# Fitting a helical minibinder to a bacterial nucleic acid-binding protein

The site on this bacterial nucleic acid-binding protein posed a problem of mixed chemistry. Hydrophobic side chains and exposed loop backbone lay among arginines and lysines, so a binder had to cover nonpolar surface while leaving the polar groups either paired or in water.

Target sequence: MPIKHVIINASPLITLYKSKLADLLPQLFGQVNVPPAVWREVTACKDDIAAQSLPQATWANQLETITIDPKVSAWDLGAGESEVLSYALAHSDYTALLDDTAARRCAVSLKIPTLGTGGINVFAKRRGIIPSVAEPIQSLQNAGLWLSESLVQLLKQQAGE

Starting minibinder, 63 residues: SQSEDDIFYVLFNELFIRFAEDGPEETLRQIELFVGKYAPGDEELLRLFEEALRAMVRRAEAQ

Predicted starting complex, target first:
């Protein structure tokens, strides 16, 4: 079953740019949909590589206004996460790319498929796009993505390493 | 040992990756193996992911 559409939150987008791994996104997913709140957040700090790079990315589809679903707003998430989950709830063939634990628990309760930044790298390894997740995981940590030691070991095991 | 949040992350990544590559039967098998290894006896966690898997199957059939 091919993955048809993805919609991305700020954390995986910023982290992948800072890690020099953002080119995994078009290789895995083709076009990547970016909600307005996420676009604003990523581009707000003009000195960041993500802010400079996202406007140049031909694979990044900037979405227009997204209505927040009451079932999502009940979780009191950030603006970007609320837009990602509301859009994926309304569009059944969408997968939400996001890292926050509360956002992922919301997605499970609403039956929305998700993938985190670590999982994006496991997926790329399984598709043969990258040879290993060990160096990419280190790059994600250096870029500020907090991954516990236990999660790092699980991601490596999931990747067959 | 693994924290519940870490296990939750991995299980949800596994659900997505396995469903995309190998379909629902292999996805269920891998979820059961992972829960058995890292959260033995957590039947509520297993049930939640089985329900999510059924929803993904329903979405795929609606296309």
């Amino acid at each position: 079953m091919p993955i048809k559409h993805v919609i991305i939150n700020a954390s995986p987008l910023i982290t992948l740019y800072k890690s020099k791994l953002a080119d995994l996104l078009p290789q895995l997913f083709g076009q990547v949909n970016v909600p307005p709140a996420v676009w604003r957040e990523v581009t707000a700090c003009k000195d960041d590589i993500a802010a400079q790079s996202l406007p140049q990315a031909t694979w990044a589809n900037q979405l227009e206004t997204i209505t927040i679903d009451p079932k999502v707003s009940a979780w009191d998430l950030g603006a970007g996460e609320s837009e990602v989950l509301s859009y994926a709830l309304a569009h059944s063939d969408y997968t939400a790319l996001l890292d926050d634990t509360a956002a992922r628990r919301c997605a499970v309760s609403l039956k929305i498929p998700t993938l985190g930044t670590g999982g994006i790298n496991v997926f790329a390894k399984r598709r043969g796009i990258i040879p290993s997740v060990a160096e990419p995981i280190q790059s994600l940590q250096n870029a500020g993505l907090w991954l516990s030691e236990s999660l790092v070991q699980l991601l490596k095991q999931q990747a067959g390493e | 040992s693994q924290s519940e949040d870490d296990i939750f992350y991995v299980l949800f990544n596994e659900l997505f990756i396995r469903f995309a590559e190998d379909g629902p039967e292999e996805t269920l098998r891998q979820i059961e193996l992972f829960v058995g290894k890292y959260a033995p006896g957590d039947e509520e966690l297993l049930r939640l992911f089985e329900e999510a898997l059924r929803a993904m199957v329903r979405r795929a059939e609606a296309q």

The binder's first helix made most of the contacts, running from target Arg105 and Leu151, across the loop around Leu115, to Phe123 and Arg126. Its second helix touched target Leu154, and its third lay along target Val108, Lys111 and Pro113. All structures and outcomes here were computed, and none was measured. Each variant was compared with the current lead, initially the starting design, and its substitutions were carried forward only if it became the new lead.

## 1. Phe34→Met

Phe34, in the binder's second helix, rested against target Leu154. With methionine there, the variant scored level with the current lead and was set aside. Met34 found no stable partner, and binder Glu21 lost its salt bridge to target Arg126. The aromatic contact apparently contributed little in this setting.

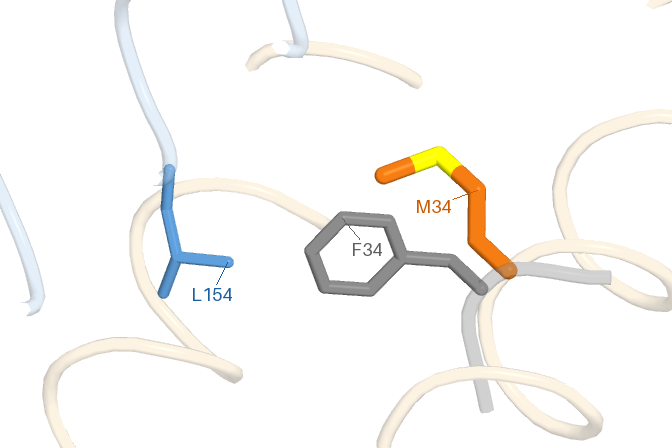
Phe34→Met beside target Leu154, with the old side chain in gray, the new one in orange and the target in blue. Dashes in these pictures mark polar contacts in a single prediction; some don't hold up in repeat predictions, and the text doesn't count them.

## 2. Arg59→Leu

In the third helix, Arg59 lay against target Ser92 and Pro113 and hydrogen-bonded to the backbone of Lys111. The predicted effect of leucine was strongly negative. The variant could not be placed reliably, so there were no new contacts to interpret. Losing the hydrogen bond may have unsettled a marginal interface, although that would not make arginine necessary in every background.

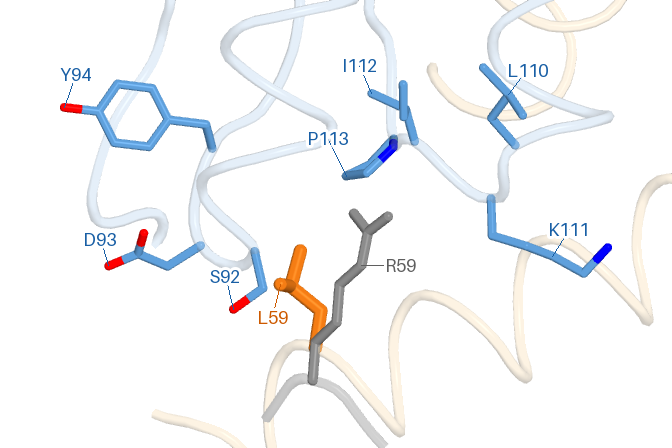
Arg59→Leu laid onto the earlier pose, near target Ser92, Lys111 and Pro113.

## 3. Arg18→Leu

Arg18, in the first helix, held its positive charge close to that of target Arg126. Replacing it with leucine was expected to reduce affinity. Leu18 only grazed Arg126, and binder Ala20 lost contact with target Ile3. Relieving repulsion should have helped, so the contacts explained this poorly; perhaps the arginine stabilized its own helix through neighboring acidic residues.

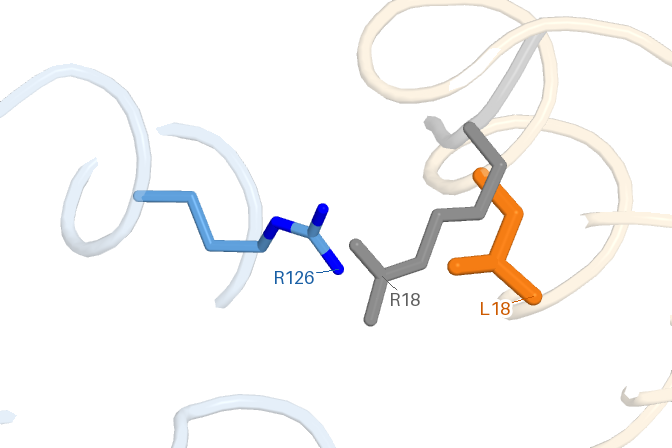
Arg18→Leu next to target Arg126.

## 4. Gln2→Trp

Gln2, in the loop preceding the binder's first helix, leaned on target Leu154. The tryptophan variant scored far below the current lead, and its position on the target was uncertain. A bulky indole may have been hard to accommodate at this end of the helix, but no dependable contacts were available to support that reading.

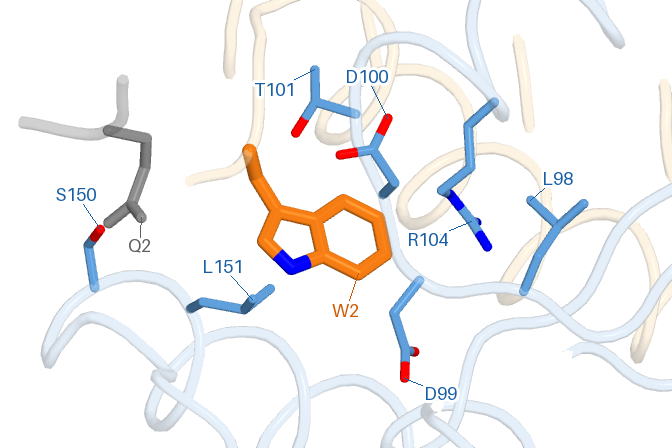
Gln2→Trp superimposed on the earlier pose, near target Thr101, Arg104, Ser150 and Leu151.

## 5. Glu4→Arg + Glu21→Asp

This step altered both ends of the first helix. Glu4 brushed target Arg105, while Glu21 lay on target Phe123 and formed salt bridges with Arg126 and Arg127. Together the substitutions left predicted affinity essentially unchanged, and neither was kept.

Arg4 made no persistent contact. Asp21 retained the salt bridges but left Phe123, which binder Ala20 now touched, and binder Phe16 reached target Phe29. Preserving the negative charge probably mattered more at position 21 than preserving length.

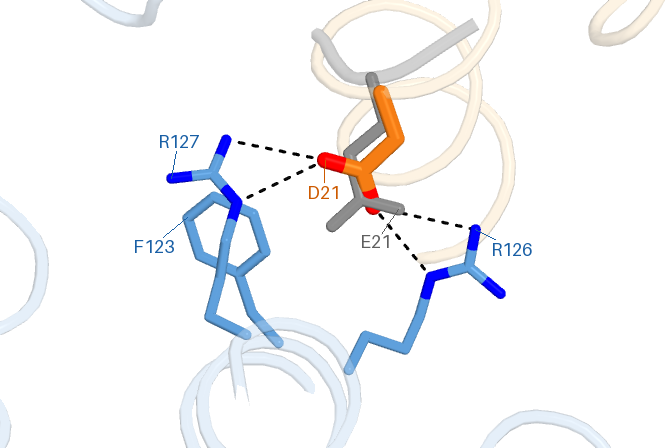
Glu21→Asp with target Phe123, Arg126 and Arg127.

## 6. Arg59→Ile

Isoleucine next replaced the binder arginine that touched target Ser92 and Pro113 and bonded to the Lys111 backbone. This was expected to reduce affinity sharply. As with leucine, no trustworthy arrangement of the complex emerged. Neither side chain can donate a hydrogen bond, which again suggested that the starting design had little margin for giving up this attachment.

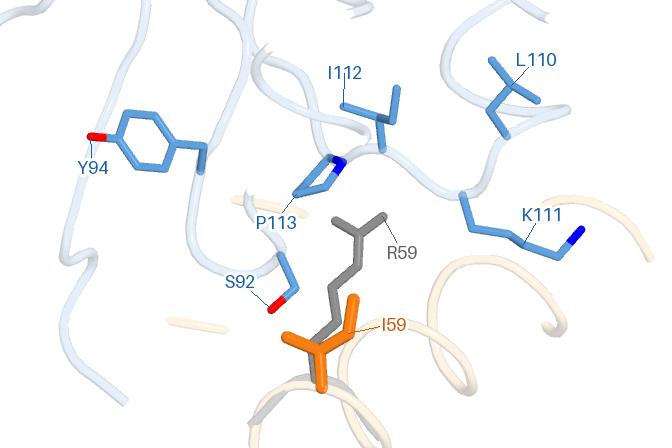
Arg59→Ile laid onto the earlier pose, beside target Ser92, Lys111 and Pro113.

## 7. Gln2→Pro

Here proline replaced Gln2, the binder loop residue resting on target Leu154. The predicted effect was large and positive, and the variant became the current lead.

Pro2 still touched Leu154, and binder Phe12 gained contact with target Leu115. Those differences seemed too modest to explain the result alone. Proline restricts the backbone and offers a compact nonpolar ring, so it may have ordered the entry into the first helix while fitting where tryptophan could not.

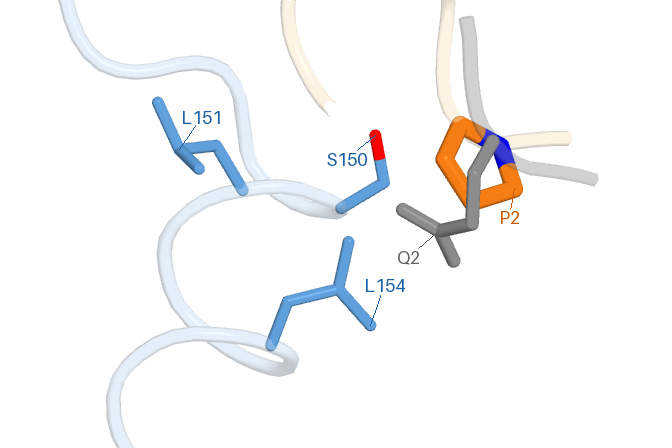
Gln2→Pro near target Ser150, Leu151 and Leu154.

## 8. Arg59→Val

In the lead carrying Pro2, Arg59 contacted target Ser92 and Pro113 and bonded to the backbones of Ser92 and Lys111. Valine scored about the same and was not retained.

Val59 settled against target Ser92 and Asp93. Contacts along the first helix were reshuffled, with binder Phe12, for example, trading target Leu115 for Ala107. Valine may have fitted better than leucine or isoleucine, or Pro2 may have made the interface more forgiving; the changed background left both explanations open.

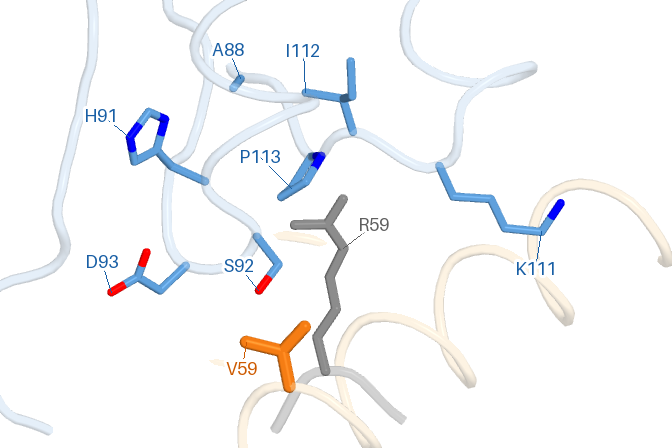
Arg59→Val among target Ser92, Asp93, Lys111 and Pro113.

## 9. Asp5→Asn

Asp5, early in the first helix, formed a salt bridge with target Arg105. Its conversion to asparagine had no appreciable predicted effect. Asn5 hydrogen-bonded to the same arginine, while binder Phe12 and Asn13 both slipped off target Leu115. A neutral acceptor seemed an adequate partner for Arg105.

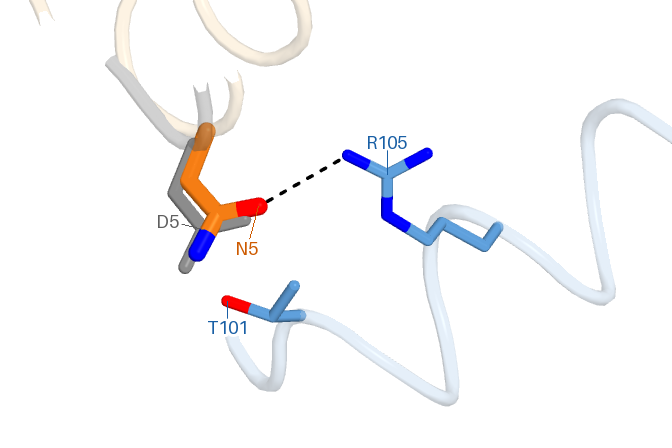
Asp5→Asn beside target Thr101 and Arg105.

## 10. Glu4→Gln

The neighboring binder residue, Glu4, made only glancing contact with target Arg105. Glutamine scored on a par with the current lead. It touched Arg105 just as lightly, and binder Arg59 added a hydrogen bond to the backbone of target Tyr94. The charge at position 4 was probably too loosely engaged to count for much.

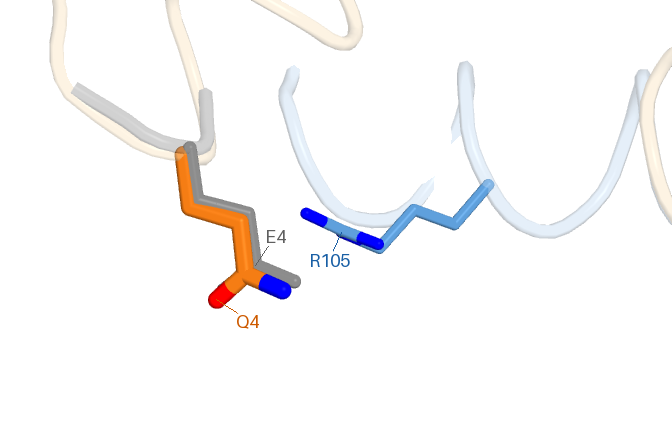
Glu4→Gln next to target Arg105.

## 11. Val10→Asp + Phe34→Leu

Val10 in the first helix and Phe34 in the second both covered target Leu154. Val10 also touched target Gln158 and bonded to it through its own backbone. The double substitution scored far below the current lead.

The binder shifted, with Asp10 forming a salt bridge to target Arg104 and a hydrogen bond to Thr101, while Leu34 had no lasting partner. Binder Pro2 left target Leu154, Asp5 lost its salt bridge to Arg105, and Asp6 lost its bond to Ser148. A carboxylate facing a nonpolar patch plausibly drove the move, especially as methionine had been tolerated at position 34, but neither substitution was tested alone.

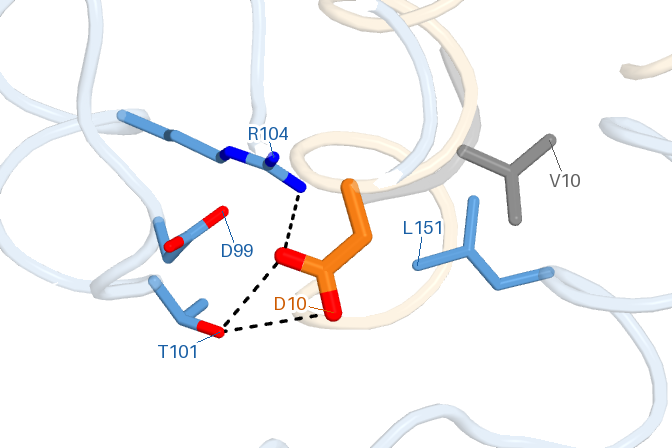
Val10→Asp with the old binder laid onto the new pose, near target Thr101, Arg104 and Leu151.

## 12. Asp6→Ile + Phe16→Leu

Both residues belonged to the first helix. Asp6 hydrogen-bonded to target Ser148 and Ser150 and touched Leu151, while Phe16 sat among target Ile3, Thr95, Leu115 and Phe123. The predicted effect of the pair was negative.

Ile6 kept Leu151 but could not bond to the serines. Leu16 kept its predecessor's partners except Phe123, which binder Glu21 also lost. A new salt bridge from binder Glu4 to target Arg105 did not compensate. The missing serine bonds were a plausible cost, though one inseparable from the change at position 16.

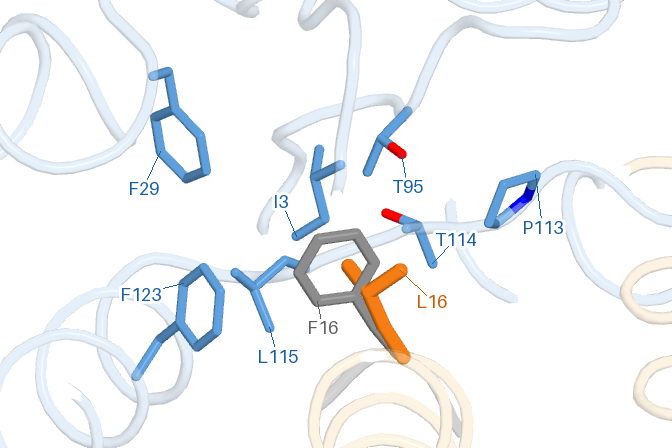
Phe16→Leu among target Ile3, Thr95, Leu115 and Phe123.

## 13. Phe12→Gln

Midway along the first helix, Phe12 pressed against target Arg104, Val108, Thr114 and Leu115. Glutamine was expected to enhance affinity, and it joined Pro2 in the current lead.

Gln12 stayed against Arg104 and Thr114 and hydrogen-bonded to both the side chain and the backbone of Arg104. Some packing disappeared, including that of binder Phe8 on Arg104, while binder Asn13 gained contact with target Gln158. Satisfying polar groups that a phenyl ring could only cover probably outweighed the lost hydrophobic surface.

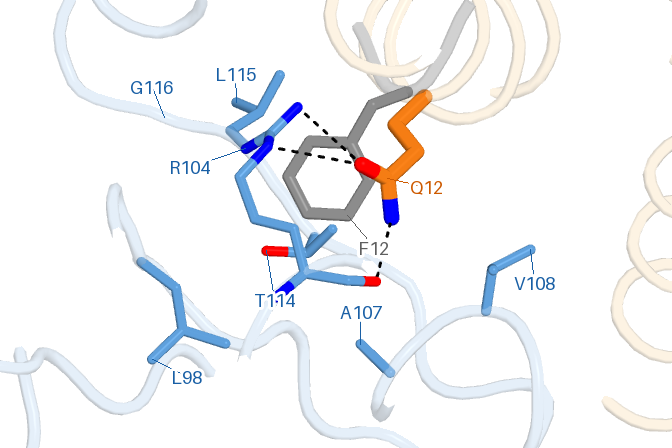
Phe12→Gln with target Arg104, Val108, Thr114 and Leu115.

## 14. Tyr9→Phe

Tyr9, in the first helix, nestled among target Arg104, Gly116, Leu151 and Leu155 and bonded to the backbones of Thr117 and Gly118. Removing its hydroxyl made little difference to predicted affinity, so tyrosine stayed.

Phe9 lay against target Thr101 and Arg104, bonding to the latter through its backbone. Binder Asn13 also gained a hydrogen bond to Arg104, and these new interactions may have offset those lost.

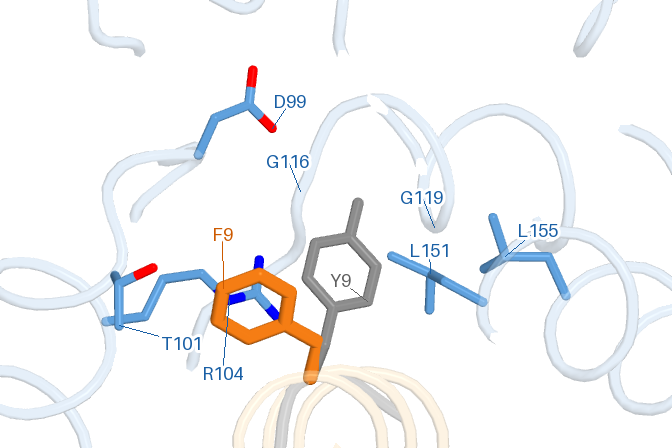
Tyr9→Phe near target Thr101, Arg104, Gly116 and Leu151.

## 15. Glu4→Leu

Binder Glu4, still only skimming target Arg105, was this time exchanged for a nonpolar residue. The predicted effect was neutral. Leu4 remained at the fringe of Arg105, and binder Asn13 stopped packing against target Gln158. As with arginine and glutamine, the position seemed too peripheral for its chemistry to matter.

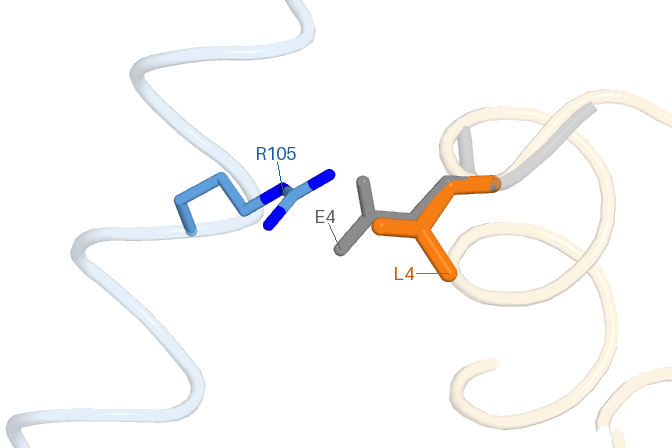
Glu4→Leu beside target Arg105.

## 16. Tyr9→Gln

This substitution removed the whole ring of binder Tyr9, which spanned target Arg104, Gly116, Leu151 and Leu155 and bonded to the Thr117 and Gly118 backbones. The variant scored alongside the current lead and was not adopted. Gln9 retained only Arg104 and Leu151. The contacts did not explain this tolerance, beyond suggesting that tyrosine contributed less than its extensive network implied.

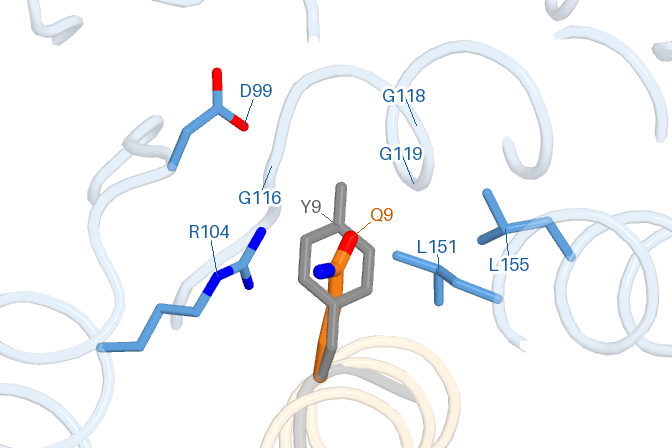
Tyr9→Gln with target Arg104, Gly118, Leu151 and Leu155.

## 17. Arg59→Ala

Binder Arg59 now lay on target Ser92 and Pro113, with a hydrogen bond to the Ser92 backbone. Cutting it back to alanine was expected to leave affinity much as it was, and the lead stood. Ala59 touched only Ser92. With Pro2 and Gln12 present, the arginine appeared dispensable, although small size and a more secure interface both remained possible reasons.

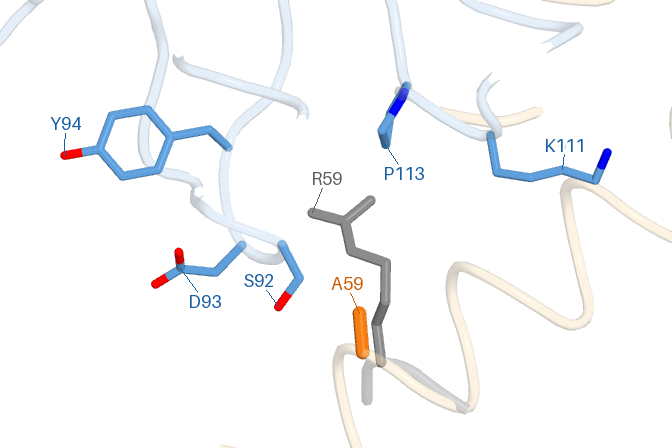
Arg59→Ala near target Ser92, Asp93 and Pro113.

## 18. Phe16→Val + Arg59→Val

Valines replaced binder Phe16, which touched target Ile3, Thr95, Leu115 and Phe123, and binder Arg59, which bonded to the target Ser92 backbone and lay on Ser92 and Pro113. The pair scored above the current lead, and both substitutions were carried forward.

Val16 gave up Phe123, kept the other partners and added target Pro113 and Thr114. Val59 met target Ser92 and Asp93, and binder Gln63 gained a hydrogen bond to target Lys4. Smaller side chains may have let the binder sit more snugly against the target loop. Val59 alone had been neutral in step 8, hinting at a role for Val16, but that was in an earlier lead, so the credit belonged to the pair.

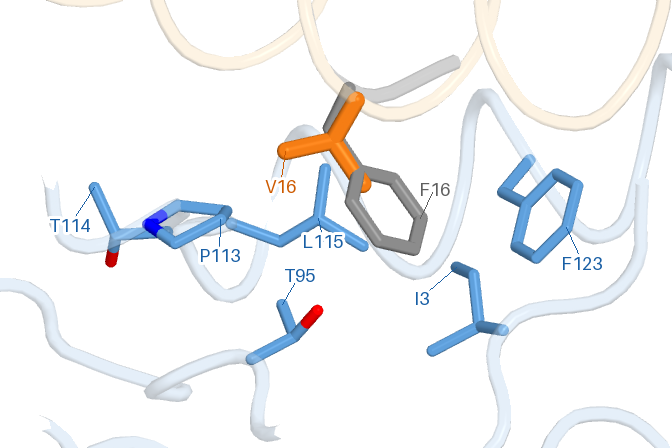
Phe16→Val among target Ile3, Thr95, Pro113, Thr114, Leu115 and Phe123.

## 19. Asn13→Gly

Asn13, in the first helix, rested on target Leu115 and hydrogen-bonded to Gln158. Deleting its side chain had a negligible predicted effect, and asparagine was retained. Gly13 made only faint contact with target Thr114, Leu115 and Gln158, while binder Glu21 gained a salt bridge to target Arg127. That bridge may have compensated, or the asparagine may have contributed little.

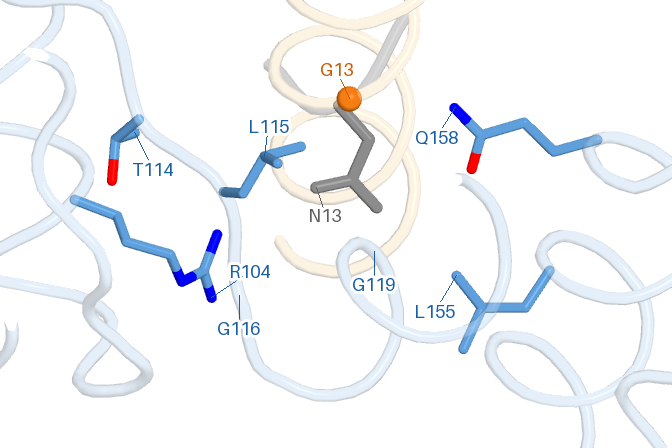
Asn13→Gly near target Thr114, Leu115 and Gln158.

## The best design and what the predictions favored

The best design was the lead from step 18, carrying Gln2→Pro + Phe12→Gln + Phe16→Val + Arg59→Val. It scored far above the starting design, and its interface was predicted with confidence.

Final sequence: SPSEDDIFYVLQNELVIRFAEDGPEETLRQIELFVGKYAPGDEELLRLFEEALRAMVRVAEAQ

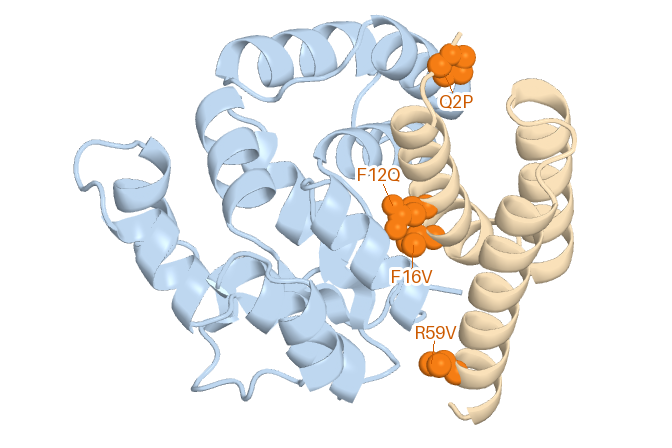
The whole final complex, with the target in pale blue, the binder in pale orange and the side chains that differ from the start as orange spheres.

The predictions favored an interface carried by the binder's first helix. The clearest preferences were for compact, rigid proline at position 2, against target Leu154, and a hydrogen-bonding glutamine at position 12, against target Arg104. Small nonpolar valines were favored together at position 16, on the target loop from Pro113 to Leu115, and position 59, beside target Ser92.

Around these, the best design kept binder Asp6 at target Ser148 and Ser150, Val10 on Leu154, and Ile17 among Leu115, Val122 and Phe123. Acidic residues at binder positions 5, 21 and 22 met the target's arginines, although an amide sufficed at 5, and positions 17 and 22 were never varied. Positions 4, 9 and 13 tolerated every replacement tried.

The predictions argued against tryptophan at binder position 2, leucine at 18 and, at least in the starting background, leucine or isoleucine at 59. With the caution owed to paired substitutions, they also argued against placing a charge at position 10, over the target's nonpolar patch, or removing the hydrogen-bonding side chain at position 6.